Student: Which surface of the target, a DUF5666 domain-containing protein from a Pseudomonadota bacterium, does this antibody Fv cover?

The target: MFNRKGALLSLSLLLTAPLAVAHHSTANFDQTKEQTITGVVSYFAFTNPHSYIDLEATADPQSGKAEPYKVFAPGRVLLIRYDWLLPDLKAGDKVTITGAPDRKDPHFMYLKSITFASGKVWQRSQQIPE

The starting design: VH: EVQLVQSGAEVKKPGSSVKVSCKASGYTFNKYAINWVRQAPGQGLEWMGEIFLKKDKLFYAQKFQGRVTITADKSTSTAYMELSSLRSEDTAVYYCARENRPGDEYYFIAYWGQGTTVTVSS VL: DIQMTQSPSSLSASVGDRVTITCRISENIGDDLAWYQQKPGKAPKLLIYAADNLEDGVPSRFSGSGSGTDFTLTISSLQPEDFATYYCQHYDPYPYTFGQGTKLEIK

Folding the sequences together gives this model.
């Protein structure tokens, strides 16, 4: 176990590029359901085909225990075209996110709305045509 | 059946302007962005700019900023590109082109107009 | 600005040859790359999008590969109609840019 101590840190950097199977991203999420999480952003990627938000968050405020979530968002092209505030996200920001859970693992979500640290609210359905 | 039909060839004098039209059919006009690309004789392709019709948002290559104006008439499904202060080096074929965006994940130029030759000569 | 360099600039080949054209990009663009074929007097035609996705109606002898900064277009067995100029283009927007082109000529 000790001969692999360095692997723990490098593993976080190599989080599964093959799981960019998120090419089917909207089909993988149950758009008929909503899940709300509250937490702290650990990383925001402003990329194509999808941007994403990594955060330590909880779906159950009573538990108080944060877990890692990955929330997919529209890609860079759509965010630029609609002048959206998502590029202003940074590590340490407190947010509340509502999204569609992945059909198999609810720690993966597709963004429906976000309340930013400023109190501003972004809603996907009001801004991007489906 | 997506079609982009452009206006005919033009001969212009230096210092004048040209306005090329691009009539779209076979799809919902304001759903997709229209790009403008030119090609000088014997040269490569050069992106000029784009209009995202849903929001009327414009993007221009820095080289053309201030000289190019991209517009659209949604009632006739027609996009326009106007280039002002023409010089001999603006002699080129000008293309309009529509994006395709499968799943709203990829945004690539897929459908091209036939091109409009613009010749700038004294 | 993103710099795109195609190699080679021109290439002579025979029918039946396997041909490889490369596109090198100055910045990581993920897989936001397309390949176009253009014949004299005609508009460009889309071959490949997202680095390795074959556009509908394009013959299976065309394929694309690569990600990040290094991309390749391959024609597995060259046909007479494949003699043309080929362009790569990134669409990790804005601005979009094209490679300078690769002219493929009959030997």
């Amino acid at each position: 176990m000790f001969n692999r101590k360095g692997a723990l840190l490098s593993l976080s950097l190599l989080l599964t590029a093959p799981l960019a199977v998120a090419h089917h991203s909207t089909a993988n999420f149950d758009q008929t359901k909503e899940q709300t999480i509250t937490g702290v952003v650990s990383y925001f990627a402003f990329t194509n085909p999808h941007s994403y938000i990594d955060l330590e968050a909880t779906a159950d405020p009573q538990s108080g225990k944060a877990e890692p979530y990955k929330v997919f968002a529209p890609g860079r092209v759509l965010l630029i075209r609609y002048d959206w505030l998502l590029p202003d996200l940074k590590a340490g920001d407190k947010v509340t996110i509502t999204g569609a859970p992945d059909r198999k693992d609810p720690h993966f979500m597709y963004l429906k709305s976000i309340t930013f640290a400023s109190g501003k609210v972004w809603q996907r359905s009001q801004q991007i045509p489906e | 059946e997506v079609q982009l039909v452009q206006s005919g060839a033009e001969v212009k004098k230096p210092g004048s302007s040209v306005k090329v039209s691009c009539k779209a059919s076979g799809y919902t006009f304001n759903k997709y962005a229209i790009n403008w690309v030119r090609q000088a004789p014997g040269q490569g392709l050069e992106w000029m700019g784009e209009i995202f019709l849903k929001k009327d948002k414009l993007f221009y290559a820095q080289k053309f900023q201030g000289r190019v104006t991209i517009t659209a008439d949604k009632s006739t499904s027609t996009a326009y590109m106007e280039l002002s202060s023409l010089r001999s080096e603006d002699t080129a074929v000008y293309y309009c082109a529509r994006e395709n965006r499968p799943g709203d994940e990829y945004y690539f130029i897929a459908y091209w107009g036939q091109g409009t030759t613009v010749t700038v000569s004294s | 600005d993103i710099q795109m360099t195609q190699s080679p600039s021109s290439l002579s080949a025979s029918v039946g040859d396997r041909v490889t054209i490369t596109c090198r990009i100055s910045e990581n663009i993920g897989d936001d790359l397309a390949w176009y074929q253009q014949k004299p007097g005609k508009a460009p035609k889309l071959l490949i999008y997202a680095a390795d996705n074959l556009e509908d109606g394009v013959p299976s002898r065309f394929s694309g590969s690569g990600s990040g900064t290094d991309f390749t277009l391959t024609i597995s067995s060259l046909q007479p109609e494949d003699f043309a100029t080929y362009y790569c283009q990134h669409y990790d927007p804005y601005p979009y840019t094209f490679g300078q082109g690769t002219k493929l000529e009959i030997k």

Tutor: Mainly a helical stretch, R76 to Y82, and nearby loops bearing N48, P49, D83 and P129. Target residues have no prefix; H: and L: mark the binder's heavy and light chains, numbered sequentially. All structures and binding effects here are computed, not measured. Each design modifies the best so far, the template.

Student: H:A33 grazes R81, H:F52 packs against R81 and Y82, and H:F59 against I80 and R81. What happens to binding with H:A33R/F52W/F59G?

Tutor: Predicted binding gets much weaker, with no reliable pose. Added bulk and positive charge may crowd R81, while glycine removes packing.

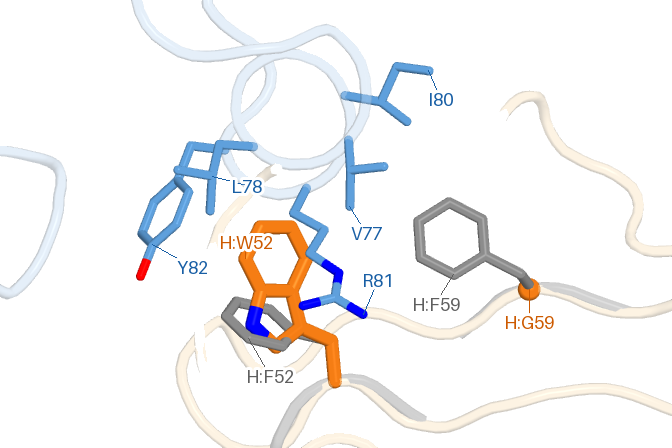
H:F52W/F59G overlaid on the template's pose near I80, R81 and Y82, with old side chains gray, new ones orange and target residues blue. Here and below, any dashes link polar atoms that lie close in one sampled model; the description keeps to bonds found in a majority of the models.

Student: H:E105 contacts P49 and hydrogen-bonds to H50; H:Y107 rests on V77 and L78. Predict how H:F59L/E105Y/Y107D shifts affinity.

Tutor: Downward; affinity likely drops. The pose is uncertain, but aspartate probably suits that greasy helix face poorly.

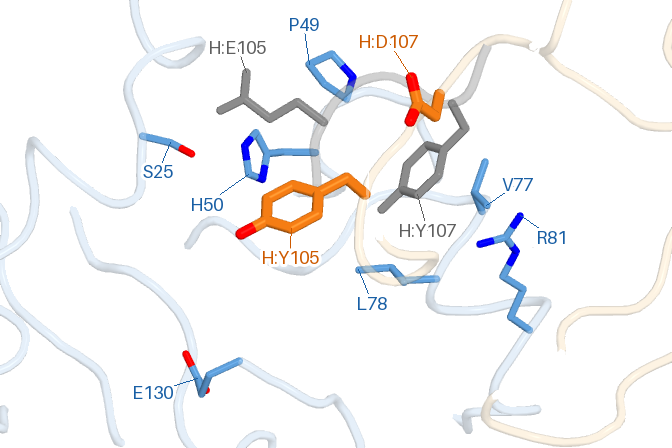
H:E105Y/Y107D overlaid on the template's pose near P49, H50, V77 and L78.

Student: H:E50 forms a salt bridge with R81. Does H:E50Q/Y107V gain or lose affinity?

Tutor: Neither, as modelled. In a shifted pose, glutamine hydrogen-bonds to R81 and valine still covers V77 and L78, apparently adequate substitutes.

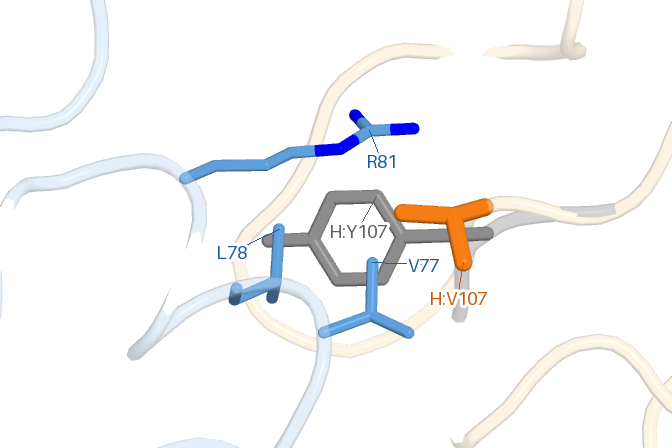
H:Y107V near V77 and L78, with the template overlaid on the new pose.

Student: H:K54 touches P129, H:P102 has no stable contact, and L:P93 sits on V77. What happens with H:K54P/P102R/L:P93T?

Tutor: Predicted binding improves, making this the template. H:P54 brushes Y82, L:T93 brushes the helix, and H:R102 stays free. H:D104 gains contacts with P74, G75 and Y110, and H:R101 no longer sits near the like-charged R81. Moving prolines may reshape the loops, but no single change can take credit.

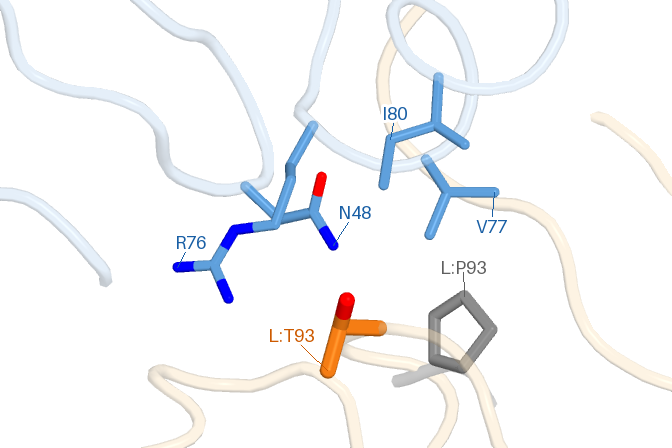
L:P93T near R76, V77 and I80.

Student: H:F59 now rests on I80, L:D31 grazes K5 and P49, and L:T93 grazes R76, V77 and I80. Which way does H:F59A/L:D31Y/T93L shift affinity?

Tutor: Neither; affinity is likely about unchanged. H:A59 and L:Y31 make no lasting contact, while L:L93 packs against R76 and I80, perhaps compensating.

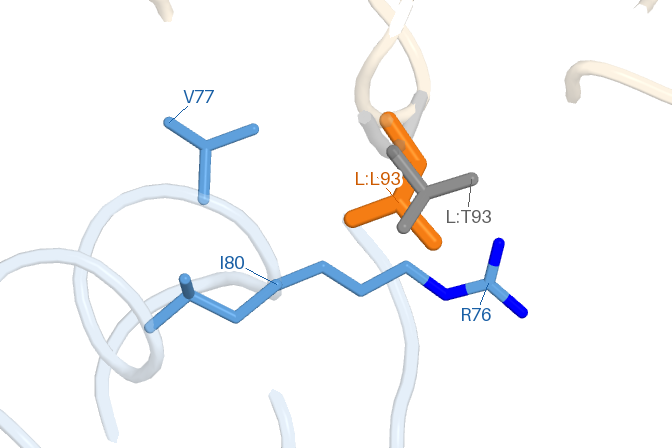
L:T93L beside R76, V77 and I80.

Student: H:E99 also forms a salt bridge with R81. Tell me whether H:E99D/L:T93L gains or loses affinity.

Tutor: Neither, by prediction. Leucine meets R76, and the shorter acid still pairs with R81, so exact length seems unimportant.

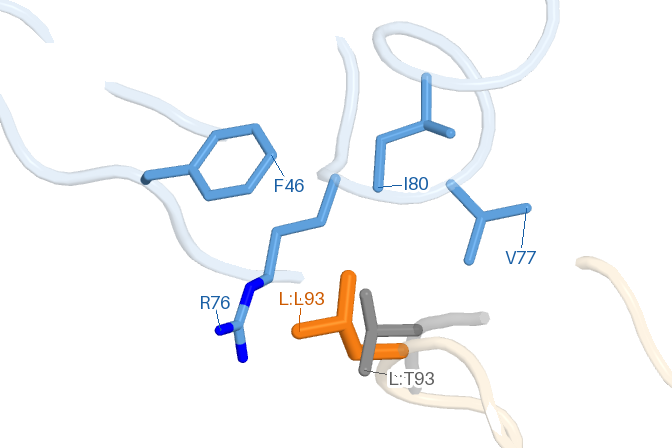
L:T93L with F46, R76, V77 and I80.

Student: H:K57 hydrogen-bonds to I80's backbone, lies against R81 and pairs with D83. H:Y106 touches P49; L:N28 is free. What happens with H:K57E/Y106V/L:N28F?

Tutor: Modelled binding gets weaker. The pose shifts, H:V106 and L:F28 hold nothing, and H:D104 loses several contacts. H:E57 faces D83, plausibly turning attraction into repulsion.

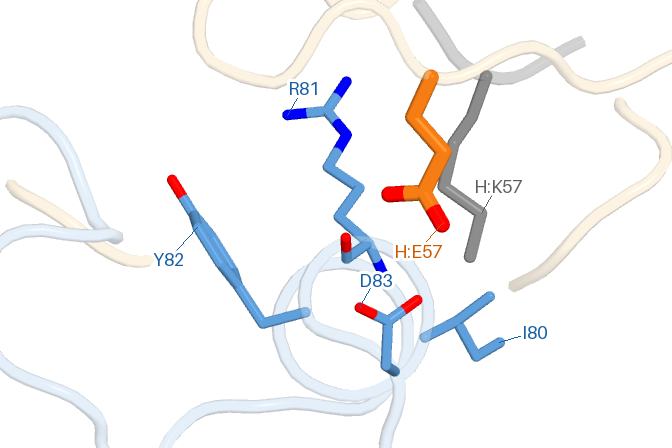
H:K57E near I80, R81 and D83.

Student: L:G30 has no steady partner. Predict the direction for H:K57S/F59Y/L:G30S.

Tutor: Downward, probably. In a shifted pose, H:Y59 covers I80 and R81 and L:S30 hydrogen-bonds to N48's backbone, but H:S57 reaches nothing. Losing the lysine may cost affinity even without repulsion.

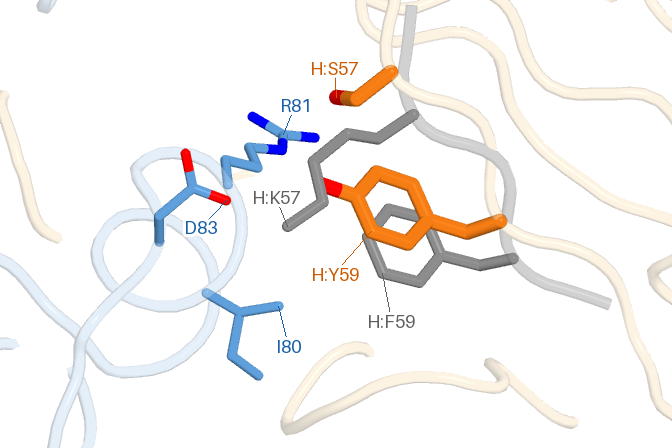
H:K57S/F59Y near I80, R81 and D83.

Student: H:D104 touches P74 and L78, hydrogen-bonds to G75 and Y110, and pairs with R124. Does H:F52Q/E99Y/D104F gain or lose?

Tutor: It loses much of its predicted affinity, and no trustworthy pose emerges. Removing the acids facing R81 and R124, along with the ring against Y82, could explain that.

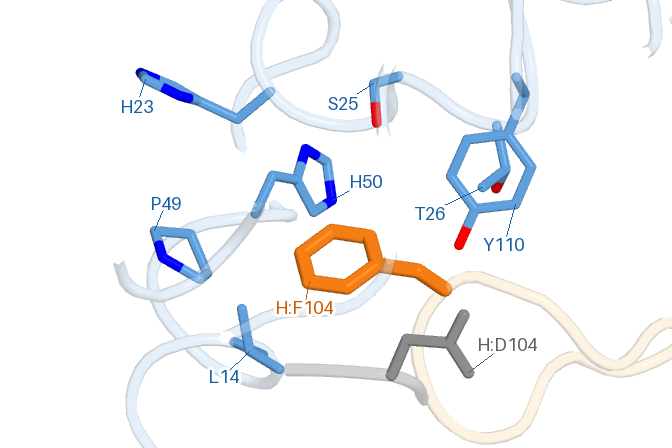
H:D104F with H23, T26, H50 and Y110.

Student: L:D32 packs against and hydrogen-bonds to N48; L:N53 is free. What happens with L:D32R/N53L?

Tutor: Nothing really; computed binding is roughly unchanged. L:L53 stays free, and arginine touches N48 without the hydrogen bond, which therefore seems dispensable.

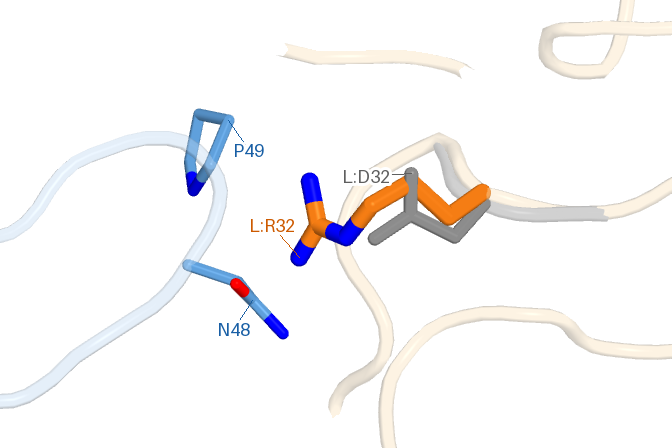
L:D32R near N48 and P49, with the template overlaid on the new pose.

Student: Returning to the residues facing Y82, H50 and K5, which way does H:F52M/E105D/L:D31E shift affinity?

Tutor: Affinity likely drops. Methionine still meets R81 and Y82, H:D105 keeps H50 but loses P49, and L:E31 loses touch. A flexible chain may replace a flat ring poorly, though the cause isn't isolated.

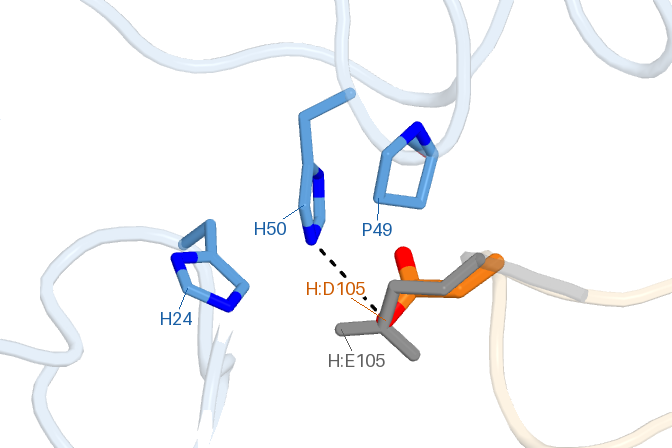
H:E105D near P49 and H50.

Student: Tell me whether H:Y106D/L:D32N, at the contacts with P49 and N48, gains or loses.

Tutor: Neither; predicted affinity is about level. H:D106 lets go of P49, and L:N32 touches N48 without hydrogen bonding. This edge appears forgiving.

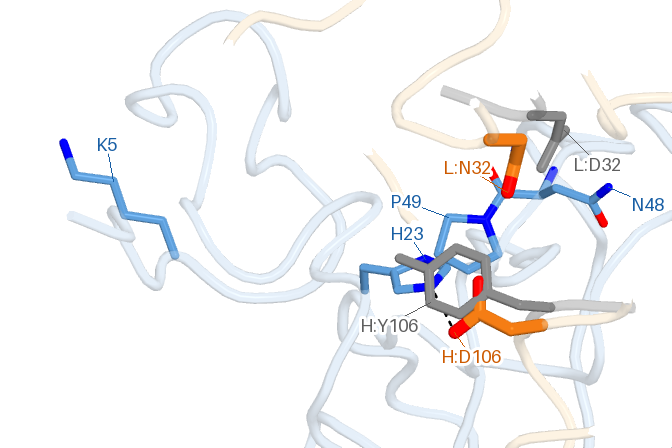
H:Y106D/L:D32N near N48 and P49.

Student: What happens if we go with H:F52N/D104E/L:T93R, changing residues beside Y82, R124 and R76?

Tutor: Predicted binding gets much weaker. H:N52 loses Y82, and H:E104 keeps Y110 and R124 but leaves P74, G75 and L78. L:R93 presses against the like-charged R76. Lost packing and repulsion may add up.

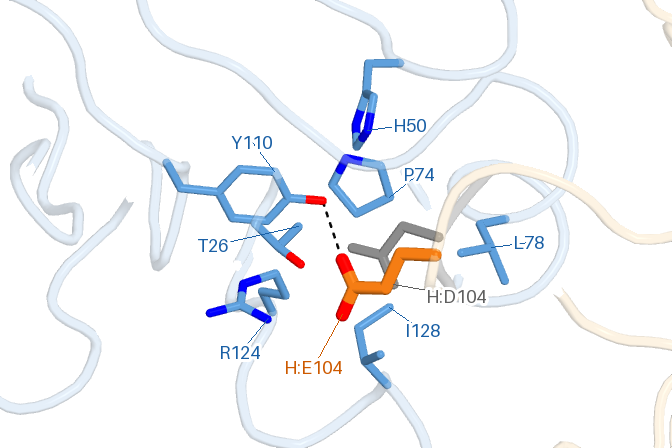
H:D104E with P74, L78, Y110 and R124.

Student: Predict the direction for H:F52M/Y106L/L:N53G, replacing the rings on Y82 and P49.

Tutor: Downward, most likely. The pose shifts: H:L106 moves to H24, L:G53 grazes H23, and H:D104 loses several contacts. Methionine retains R81 and Y82, yet both designs containing it fare worse, hinting that phenylalanine fits better.

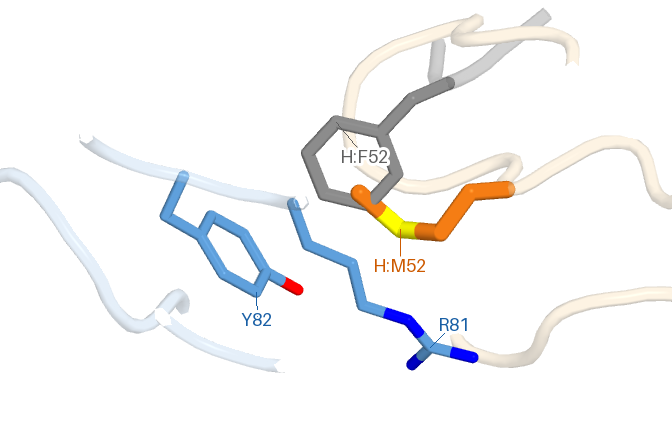
H:F52M against R81 and Y82.

Student: Neither H:K31 nor H:I109 steadily touches the target. Does H:K31A/I109V gain or lose affinity?

Tutor: It gains predicted affinity and becomes the template. Neither new residue makes steady contact. H:F59 regains R81, while H:D104 loses G75, Y110 and R124. These contacts don't explain the gain.

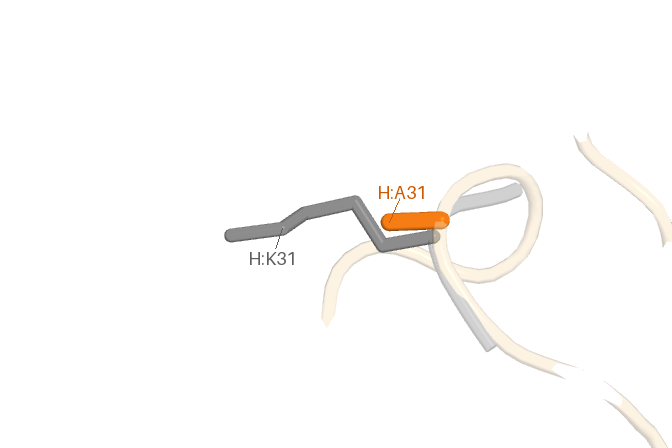
H:K31A, with the template overlaid on the new pose and no target residue near enough to draw.

Student: H:R101 and L:G30 lack stable contacts, and L:Y96 grazes V77 and R81. What happens with H:R101Q/L:G30N/Y96F?

Tutor: Modelled binding improves, and this becomes the template. H:Q101 stays free, L:N30 brushes T47, L:F96 packs against V77, and H:D104 picks up P129. Shedding the hydroxyl may suit nonpolar V77, though the other changes could contribute.

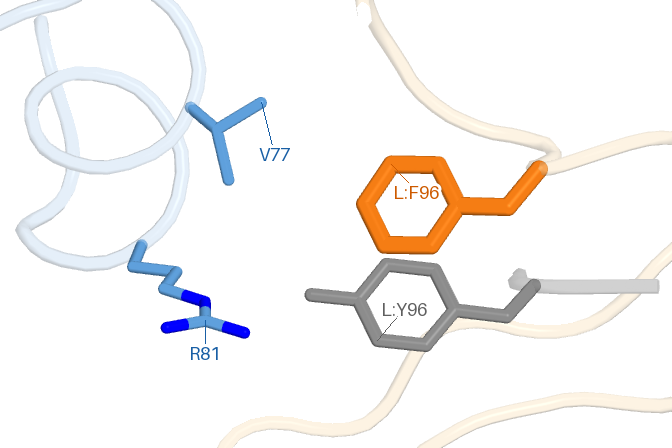
L:Y96F near V77 and R81.

Student: H:G103 grazes L78 and R81; H:Y107 now rests on N48 and V77. Which way does H:G103Y/Y107K shift affinity?

Tutor: Affinity likely drops. Tyrosine reaches I128, but lysine lies on V77 and close to R81, where its charge is probably unwelcome.

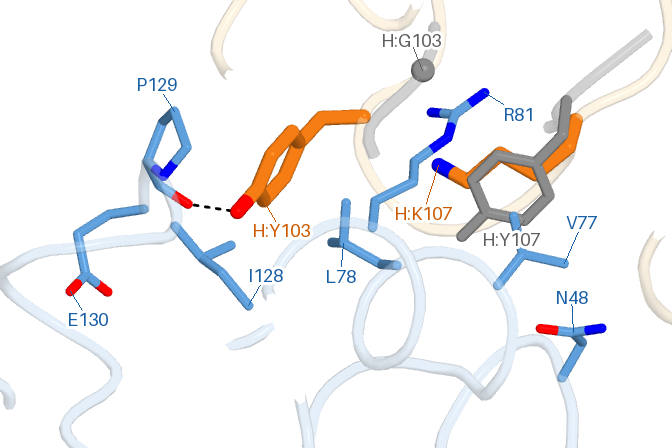
H:G103Y/Y107K near V77, R81 and I128.

Student: Which design is best overall?

Tutor: The one combining H:K31A/K54P/R101Q/P102R/I109V with L:G30N/P93T/Y96F. Its predicted binding is far better than the start's, with a confidently modelled interface.

Its sequence: VH: EVQLVQSGAEVKKPGSSVKVSCKASGYTFNAYAINWVRQAPGQGLEWMGEIFLPKDKLFYAQKFQGRVTITADKSTSTAYMELSSLRSEDTAVYYCARENQRGDEYYFVAYWGQGTTVTVSS VL: DIQMTQSPSSLSASVGDRVTITCRISENINDDLAWYQQKPGKAPKLLIYAADNLEDGVPSRFSGSGSGTDFTLTISSLQPEDFATYYCQHYDTYPFTFGQGTKLEIK

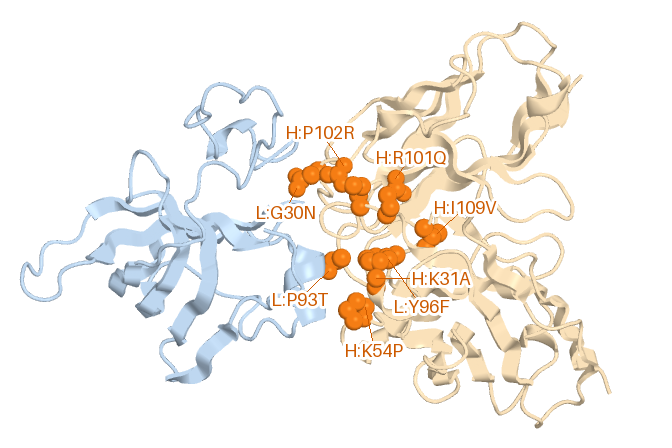
The final complex, target pale blue and binder pale orange, with changed side chains as orange spheres.

Student: So what does this target want?

Tutor: The predictions favor surrounding R81 with acids or hydrogen-bonding partners at H:50 and H:99, and phenylalanine at H:52 against R81 and Y82. They favor lysine at H:57 for D83, and the best design keeps L:D92 paired with R76. V77 and I80 suit uncharged packing from H:107, H:59, L:94 and L:96, while the N48 edge tolerates variety.

They disfavor charge at H:107, acid facing D83, and extra positive charge beside R76 or R81. Replacing H:F52 or H:D104 always accompanies a predicted loss, but changes come in groups, so each individual preference remains an inference.